What is predicted to help a nanobody bind the Vagococcus DUF2969 domain-containing protein

The target is a DUF2969 domain-containing protein from Vagococcus, and its sequence, possibly one domain of the full protein, is MKKNKSVEVELNEVTVQRNGEMVTIYQLTSGKTVIGEITELSENKFQVSSGTSFNLFTKSIDSGCEELLRYWNLTN
The starting nanobody, with residues numbered sequentially along the chain, is QVQLQESGGGLVQAGGSLRLSCAASGSSISNYAVGWYRQAPGKLRELVAAIRSDGSTHYADSVKGRFTISRDNAKNTVYLQMNSLKAEDTAVYYCNALRFVSGTFSDYWGQGTQVTVSS

Backbone model:
């Protein structure tokens, strides 16, 4: 059985250039560990990824964070 | 602080239905992300269904069309309606509620409820 937990995490916004376009990426971290990234594709479409095996879309940054944290729970 | 208690598990024949409940106390979970996980002996825990803080839902491919997650905020409870049950659905089902606020990730787990599907 999993125990309840409370940990500090940070969400950091960075803007990068991809295919000649500026793209906003939000990186979710705990300490030095990168949990995953949320890439803004449009106002209501975000690509949520962690490594090469976890990838889905959400309609908001908040939902994206929830999915990254849910995935991290499975592996930690 | 939030305490979660699952209920509604049991023994059911294949093709049958069960409704699991995840009742929360201590604080409202109306704006929490809530997920149902399951784990069978000797297997890794897997996400079954989730309802996000914005109300949107997600299902594992193995349960799509058979399971429905829902939220009743007045009862501070999240449900998992499980239809067309199969032997492969046999597992302990755990409820998880999570919150991400002001740089803090907190999550809460219930004790689990056993679901056993006989053929």
């Amino acid at each position: 059985m999993k125990k309840n937990k409370s940990v500090e995490v940070e969400l950091n916004e960075v803007t990068v250039q991809r295919n000649g376009e500026m793209v906003t990426i939000y990186q979710l971290t705990s300490g030095k560990t990168v949990i995953g990234e949320i890439t803004e594709l449009s106002e209501n479409k975000f690509q949520v990824s962690s490594g090469t095996s976890f990838n889905l879309f959400t309609k908001s940054i908040d939902s994206g964070c929830e999915e990254l944290l849910r995935y991290w729970n499975l592996t930690n | 602080q939030v305490q979660l208690q699952e209920s509604g598990g049991g023994l059911v024949q294949a093709g049958g239905s069960l409704r699991l409940s995840c009742a929360a106390s201590g604080s409202s979970i109306s704006n929490y992300a809530v997920g149902w996980y399951r784990q069978a002996p000797g297997k890794l825990r897997e996400l079954v269904a989730a309802i996000r803080s914005d109300g949107s839902t997600h299902y594992a491919d193995s349960v799509k069309g058979r399971f429905t997650i829902s939220r009743d905020n007045a009862k501070n409870t999240v449900y998992l309606q499980m239809n067309s049950l199969k032997a492969e659905d046999t597992a302990v089902y755990y409820c998880n509620a999570l919150r991400f606020v002001s740089g803090t990730f907190s999550d809460y787990w219930g004790q689990g409820t056993q679901v056993t599907v006989s053929s």
The structures and binding outcomes described here all came from computation; none was measured in a laboratory.

The first candidate carried Ala33Asn. Against the target, this variant was predicted to perform worse than the baseline, meaning the best design so far, which here was the starting nanobody. Ala33 sits in CDR1, where its small side chain packed against the target's Glu66. The asparagine that replaced it could not be placed with confidence, so that contact was lost. A likely reason is that the larger, polar side chain fitted poorly where a small one had been. The baseline kept Ala33.

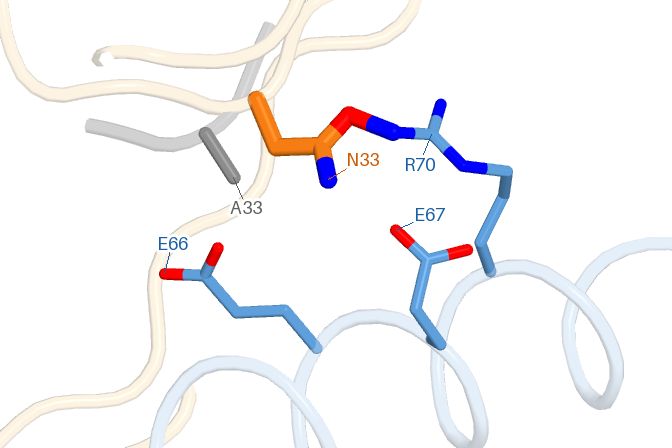
Close-up of Ala33Asn, with the old side chain in gray, the new one in orange and the target's Glu66, Glu67 and Arg70 in blue. Throughout, dashed lines are the polar contacts of just the one model drawn; the description keeps to bonds found in a majority of the models.

Next came Phe100Leu, in CDR3. With this mutation introduced into the binder, binding to the target was predicted to improve. Phe100 had packed on the target's Val9, Leu28, Cys65 and Leu69; Leu100 kept all of these except Leu28. Nearby, the binder's Leu98 gained packing on the target's Arg70, while Ser106 lost a hydrogen bond to Ser6 and Gln111 lost its contact with Met1. Leucine is smaller than phenylalanine but still greasy, which probably suited this mostly hydrophobic patch. Leu100 joined the baseline.

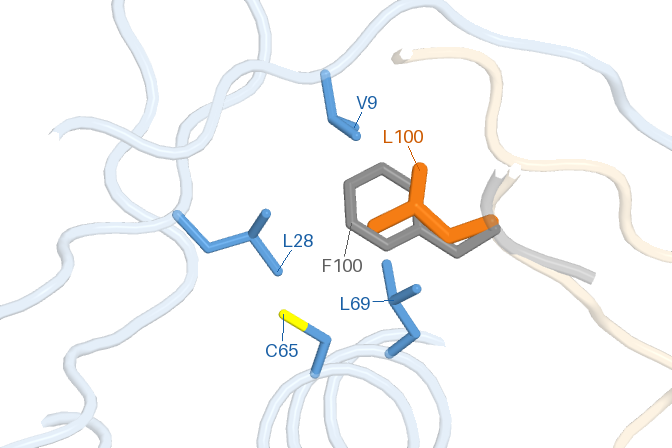
Close-up of Phe100Leu beside the target's Val9, Leu28, Cys65 and Leu69.

The next candidate paired Thr104Ile + Phe105Thr. For this pair, the model expected binding to fall. Thr104 had hydrogen-bonded to the target's Glu8, whereas Ile104 could only pack against it. Phe105 had packed on Lys5, Val7, Val9, Leu69 and Trp72 of the target. Thr105 still touched Val9 and Leu69, kept the backbone pairing with Val7 and added hydrogen bonds there, but it lost Trp72. The smaller side chain at 105 plausibly gave up too much hydrophobic contact, though the pair was never separated. Neither mutation was kept.

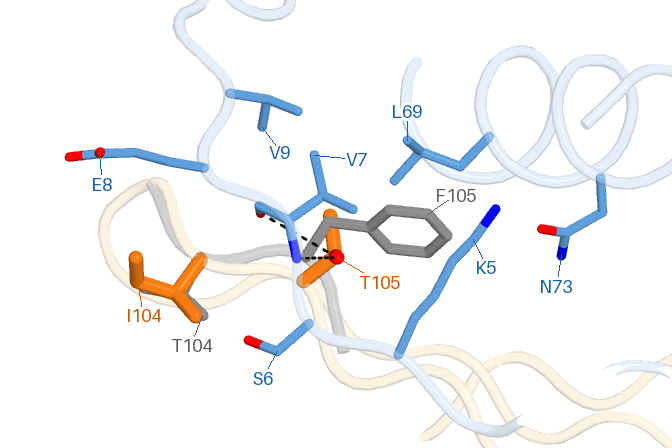
Close-up of Thr104Ile + Phe105Thr, with the target's Lys5, Ser6, Val7, Glu8, Val9, Leu69 and Asn73.

Ser106Tyr + Asp107Asn followed, also in CDR3. For this variant, the interface with the target was predicted to be stronger. Ser106 had made little contact, while Tyr106 packed on the target's Ser6. Asp107 had formed a salt bridge with Lys5; Asn107 gave that up but kept its backbone pairing with Lys5 and its hydrogen bond to Asn73. Elsewhere, the binder's Tyr37 and Asn96 both gained contacts with Asn73. The bulkier tyrosine may have helped by covering more surface, but the two changes were not tested apart. Both entered the baseline.

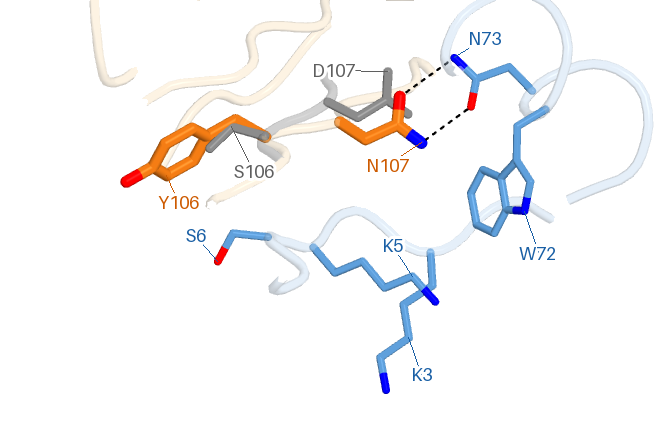
Close-up of Ser106Tyr + Asp107Asn near the target's Lys3, Lys5, Ser6, Trp72 and Asn73.

Then Phe105Ser was tried alone. In silico, it was expected to lower affinity for the target by a large margin. Phe105 had packed on the target's Val9, Leu69 and Trp72, and Ser105 packed on none of them. The backbone pairing at this position also moved from the target's Val7 to Val9. Serine is small and polar, so it probably could not fill the space that the aromatic ring had occupied among these hydrophobic residues. Phe105 stayed.

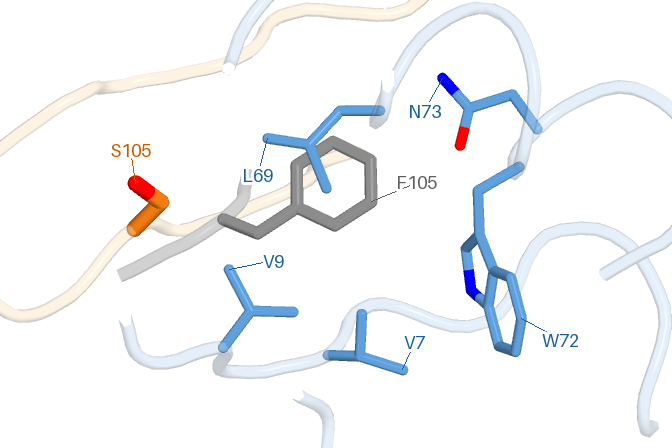
Close-up of Phe105Ser, with the target's Val7, Val9, Leu69, Trp72 and Asn73.

Another candidate joined Asn96Gln + Tyr108His, at two separate places in CDR3. Predicted binding to the target after this pair was sharply reduced. Asn96 had hydrogen-bonded to the target's Asn73, and Tyr108 had packed on Asn4. Neither replacement settled into a position the model was sure of, so both contacts disappeared. The longer glutamine may not have suited the space near Asn73, but the pair does not show which change cost more. The baseline was unchanged.

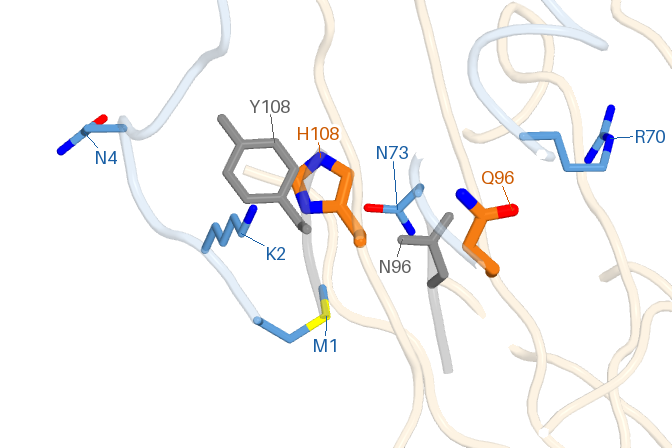
Close-up of Asn96Gln + Tyr108His, with the target's Met1, Lys2, Asn4, Arg70 and Asn73.

Leu98Phe + Gly103Asn came next. Against the target, this variant was predicted to perform better than the baseline. Leu98 had packed only on the target's Arg70; Phe98 reached Glu66, Leu69 and Arg70. Asn103 kept the backbone pairing with Val9 that Gly103 had made, and its side chain added no contact of its own. The larger aromatic side chain at 98 is therefore the more visible source of new contact, although the pair leaves the credit unsettled. Both mutations were carried forward.

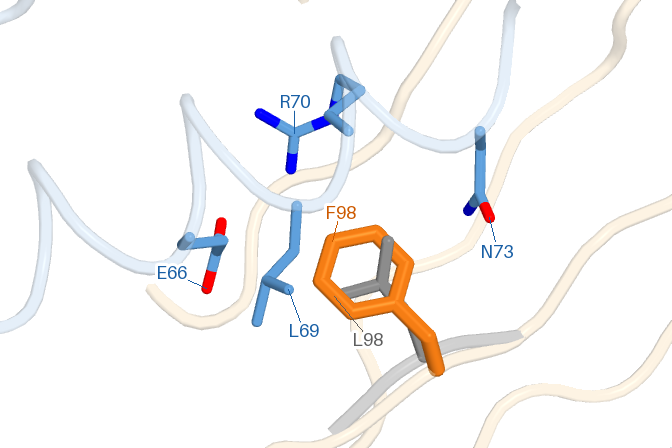
Close-up of Leu98Phe, with the target's Glu66, Leu69, Arg70 and Asn73.

The following candidate combined Ala33Gly + Asn107Asp. With these introduced into the binder, binding to the target was predicted to weaken greatly. Gly33 has no side chain to pack on the target's Glu66 as Ala33 had. Asp107 kept the backbone pairing with Lys5 and the hydrogen bond to Asn73, and even added packing on Lys5. The binder's Thr104 lost its hydrogen bond to Glu8. These modest losses do not fully account for so large a drop. Ala33 and Asn107 remained.

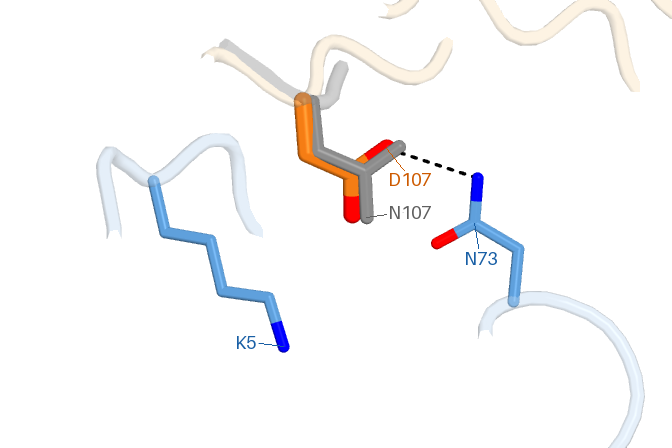
Close-up of Asn107Asp beside the target's Lys5 and Asn73.

Phe105Leu + Asn107Tyr was tried next. For this pair, the model expected binding to fall far below the baseline. Leu105 kept its backbone pairing with the target's Val7 and its packing on Val7, Leu69 and Trp72, and added Val9. Tyr107 packed on Lys3, Lys5, Val7 and Trp72, but lost the hydrogen bond that Asn107 had made to Asn73. Contact was gained overall, so contacts alone do not explain the result. The baseline stood.

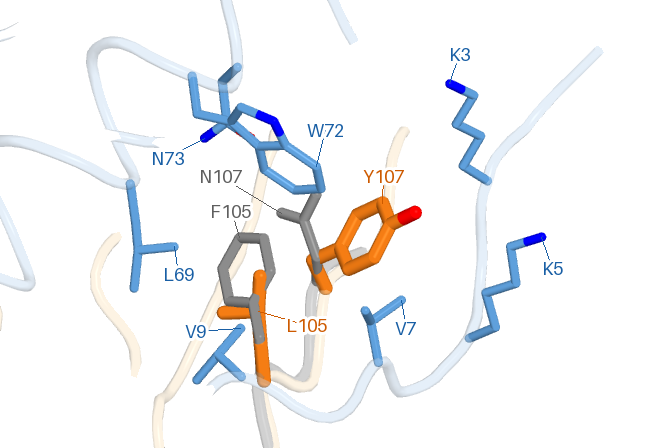
Close-up of Phe105Leu + Asn107Tyr, with the target's Lys3, Lys5, Val7, Val9, Leu69, Trp72 and Asn73.

Phe105Ile was then tested alone. For this variant, the interface with the target was predicted to be far weaker. Ile105 kept the backbone pairing with Val7, still packed on Val7, Leu69 and Trp72, and added Val9. On paper, nothing was missing. What did change was the aromatic ring, which isoleucine lacks, and its loss may be what mattered. Phe105 was retained.

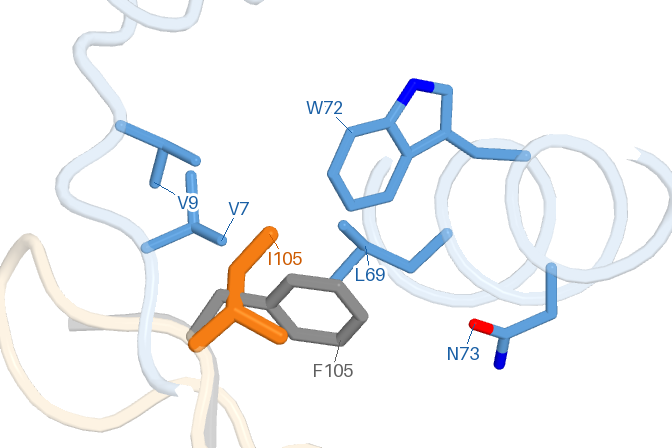
Close-up of Phe105Ile, with the target's Val7, Val9, Leu69, Trp72 and Asn73.

In CDR2, the next candidate carried Ala50Tyr + Arg52Asn. In silico, this pair was expected to lower affinity for the target substantially. Tyr50 still packed on the target's Arg70, as Ala50 had. Asn52, however, lost the salt bridge that Arg52 had made with Glu67. The binder's Ala33 and Leu47 also lost their packing on Glu66 and Arg70, respectively. Asparagine carries no charge to answer Glu67, which probably contributed, while the bulk of Tyr50 may have added to the harm. Neither was kept.

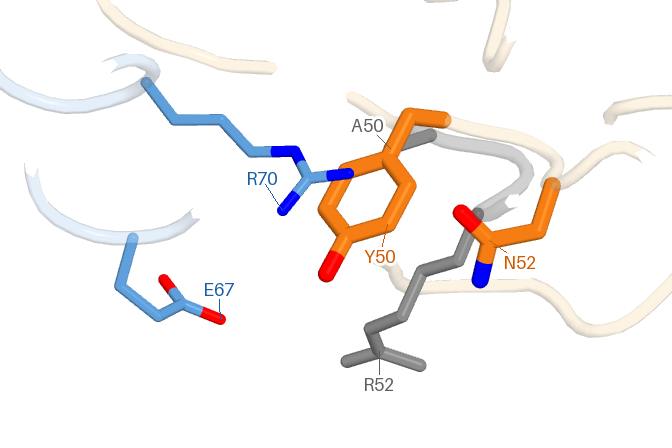
Close-up of Ala50Tyr + Arg52Asn near the target's Glu67 and Arg70, with the old binder laid onto the new pose.

Ser53Tyr + Leu100Ile touched CDR2 and CDR3 together. Predicted binding to the target after this pair was reduced. Ser53 had met the target's Glu66 with hydrogen bonds from both its backbone and its side chain; Tyr53 kept the backbone one and packed on Glu66 instead of making the other. Ile100 still packed on Leu69, as Leu100 had. The lost side-chain hydrogen bond is one plausible cause. Another was lost between the binder's Thr104 and Glu8. The baseline did not change.

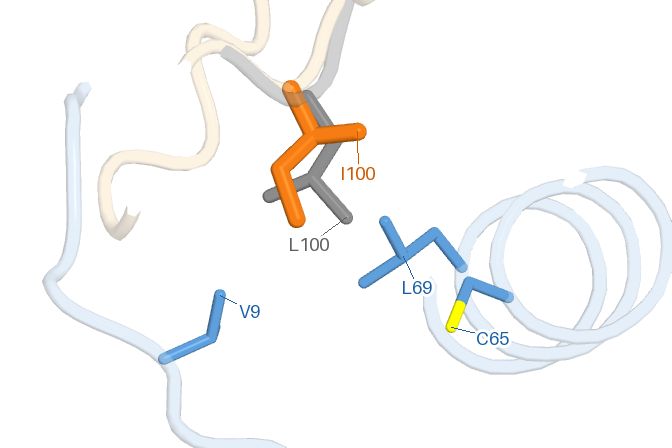
Close-up of Leu100Ile, with the target's Val9, Cys65 and Leu69.

Arg52Trp + Phe105Gln followed. Against the target, this variant was predicted to perform far worse than the baseline. Trp52 cannot form the salt bridge that Arg52 had made with Glu67, and Gln105 replaced a hydrophobic ring with a polar chain. The model could place neither new side chain reliably, so the contacts at both positions were lost. Both original residues stayed.

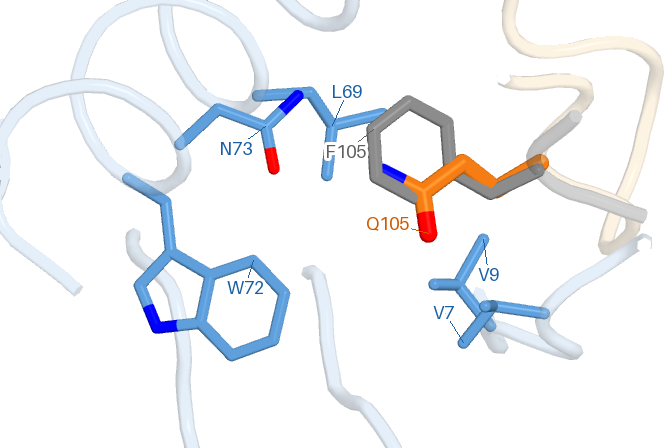
Close-up of Phe105Gln, with the target's Val7, Val9, Leu69, Trp72 and Asn73.

Next was Ala50Trp + Thr104Phe. With these introduced into the binder, binding to the target was predicted to weaken severely. Trp50 still packed on the target's Arg70. Phe104 packed on Glu8, where Thr104 had made a hydrogen bond. Swapping a polar partner for a greasy one beside a charged residue was probably unfavorable, and a bulky Trp50 may also have fitted badly. The baseline kept Ala50 and Thr104.

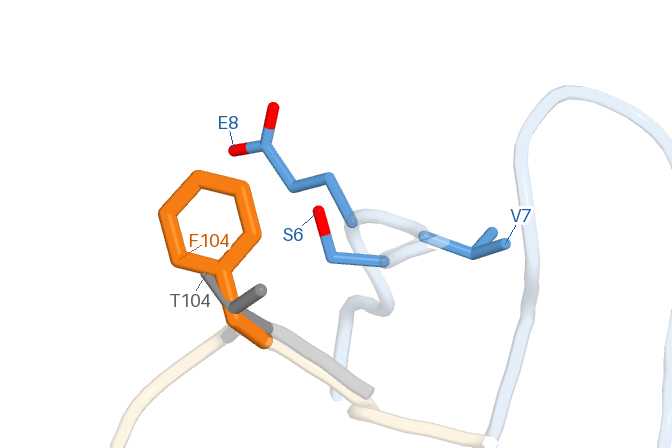
Close-up of Thr104Phe, with the target's Ser6, Val7 and Glu8.

Phe105Ile returned, this time as Phe105Ile + Tyr108Gln. For this pair, the model expected binding to fall steeply. Ile105 now paired its backbone with the target's Val9 instead of Val7 and packed only on Val9, losing Val7, Leu69 and Trp72. Gln108 gave up Asn4 but hydrogen-bonded to the backbone of Ser6. The binder's Asn103 shifted its pairing from Val9 to Leu11. The loop seems to have settled differently along the target, at the expense of hydrophobic contact. Neither mutation was adopted.

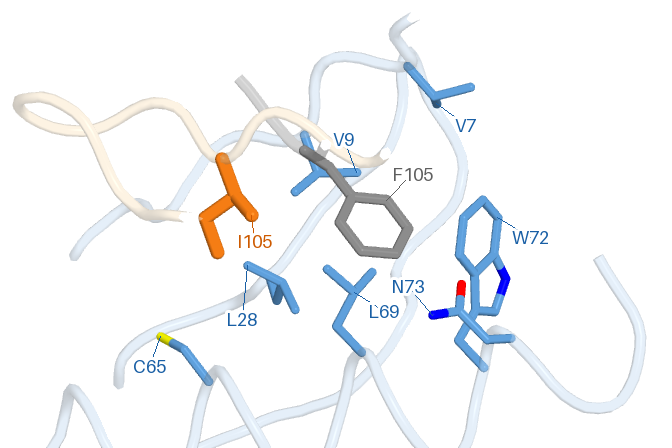
Close-up of Phe105Ile, with the target's Val7, Val9, Leu28, Cys65, Leu69, Trp72 and Asn73.

Arg52Ala + Ser53Leu went back to CDR2. For this variant, the interface with the target was predicted to be weaker. Ala52 lost the salt bridge to Glu67. Leu53 kept the backbone hydrogen bond to Glu66 and packed on it, but lost the side-chain hydrogen bond of Ser53. Removing charged and polar partners from an acidic stretch of the target probably hurt, though the share of each change is unknown. Arg52 and Ser53 stayed.

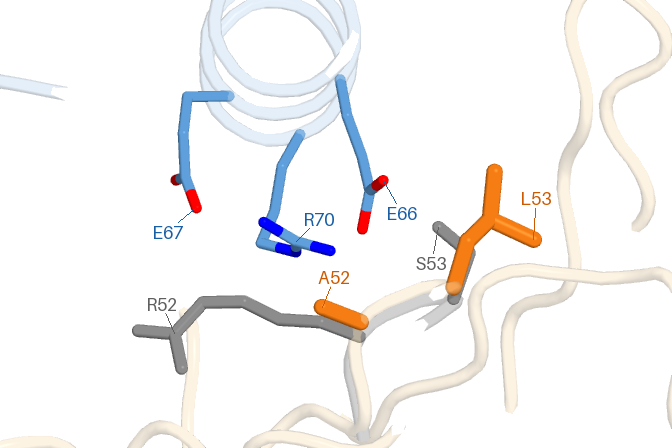
Close-up of Arg52Ala + Ser53Leu, with the target's Glu66, Glu67 and Arg70.

Tyr108Phe removed a single hydroxyl group. In silico, it was not expected to alter affinity for the target noticeably. Tyr108 had packed on the target's Asn4, while Phe108 held no lasting contact. That contact, and the hydroxyl with it, probably contributed little. With no gain, Tyr108 was left in place.

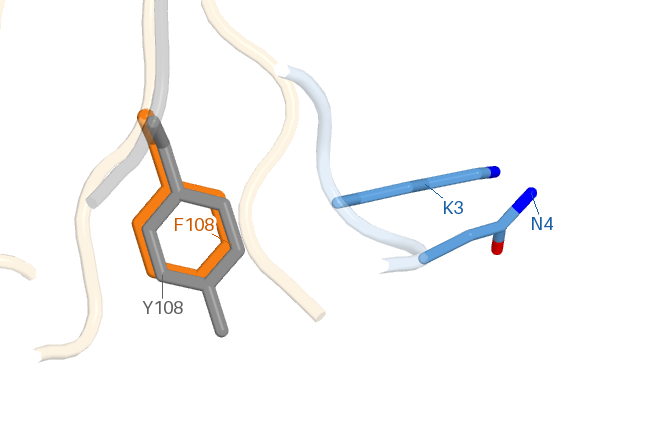
Close-up of Tyr108Phe beside the target's Lys3 and Asn4.

The best design therefore combined Leu98Phe, Phe100Leu, Gly103Asn, Ser106Tyr and Asp107Asn, and was predicted to bind far better than the starting nanobody. Its sequence is QVQLQESGGGLVQAGGSLRLSCAASGSSISNYAVGWYRQAPGKLRELVAAIRSDGSTHYADSVKGRFTISRDNAKNTVYLQMNSLKAEDTAVYYCNAFRLVSNTFYNYWGQGTQVTVSS

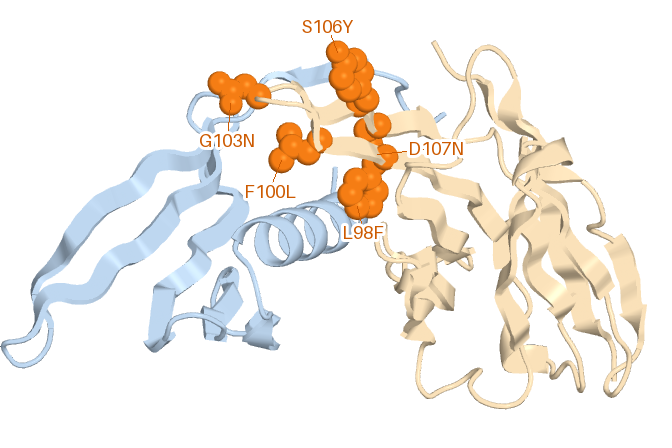
The whole final complex, with the target in pale blue, the binder in pale orange and the side chains that differ from the start as orange spheres.

Taken together, the predictions favor a binder that places an aromatic ring at position 105, against the target's Val7, Leu69 and Trp72. Every replacement tried there scored worse, and serine and isoleucine did so on their own. Good contacts did not rescue isoleucine, so contact alone is a poor guide at this position. Around it, the predictions favor leucine at 100 and, less certainly because they arrived in pairs, phenylalanine at 98 near Glu66, Leu69 and Arg70, and tyrosine at 106 on Ser6.

The polar edge calls for matched partners: Arg52 for Glu67, Ser53 for Glu66, Thr104 for Glu8, and Asn96 and Asn107 for Asn73. Changes at these positions in the improved designs all lowered predicted binding, but always in pairs, so each residue's own weight remains uncertain. Small alanines seem best at 33 and 50: asparagine at 33 did worse alone, while glycine there and large aromatics at 50 failed only in company. Position 108 tolerates phenylalanine. What to avoid, on these predictions, is replacing Phe105, crowding Ala33 or Ala50, and trading the charged and polar partners of the target's glutamates for greasy side chains.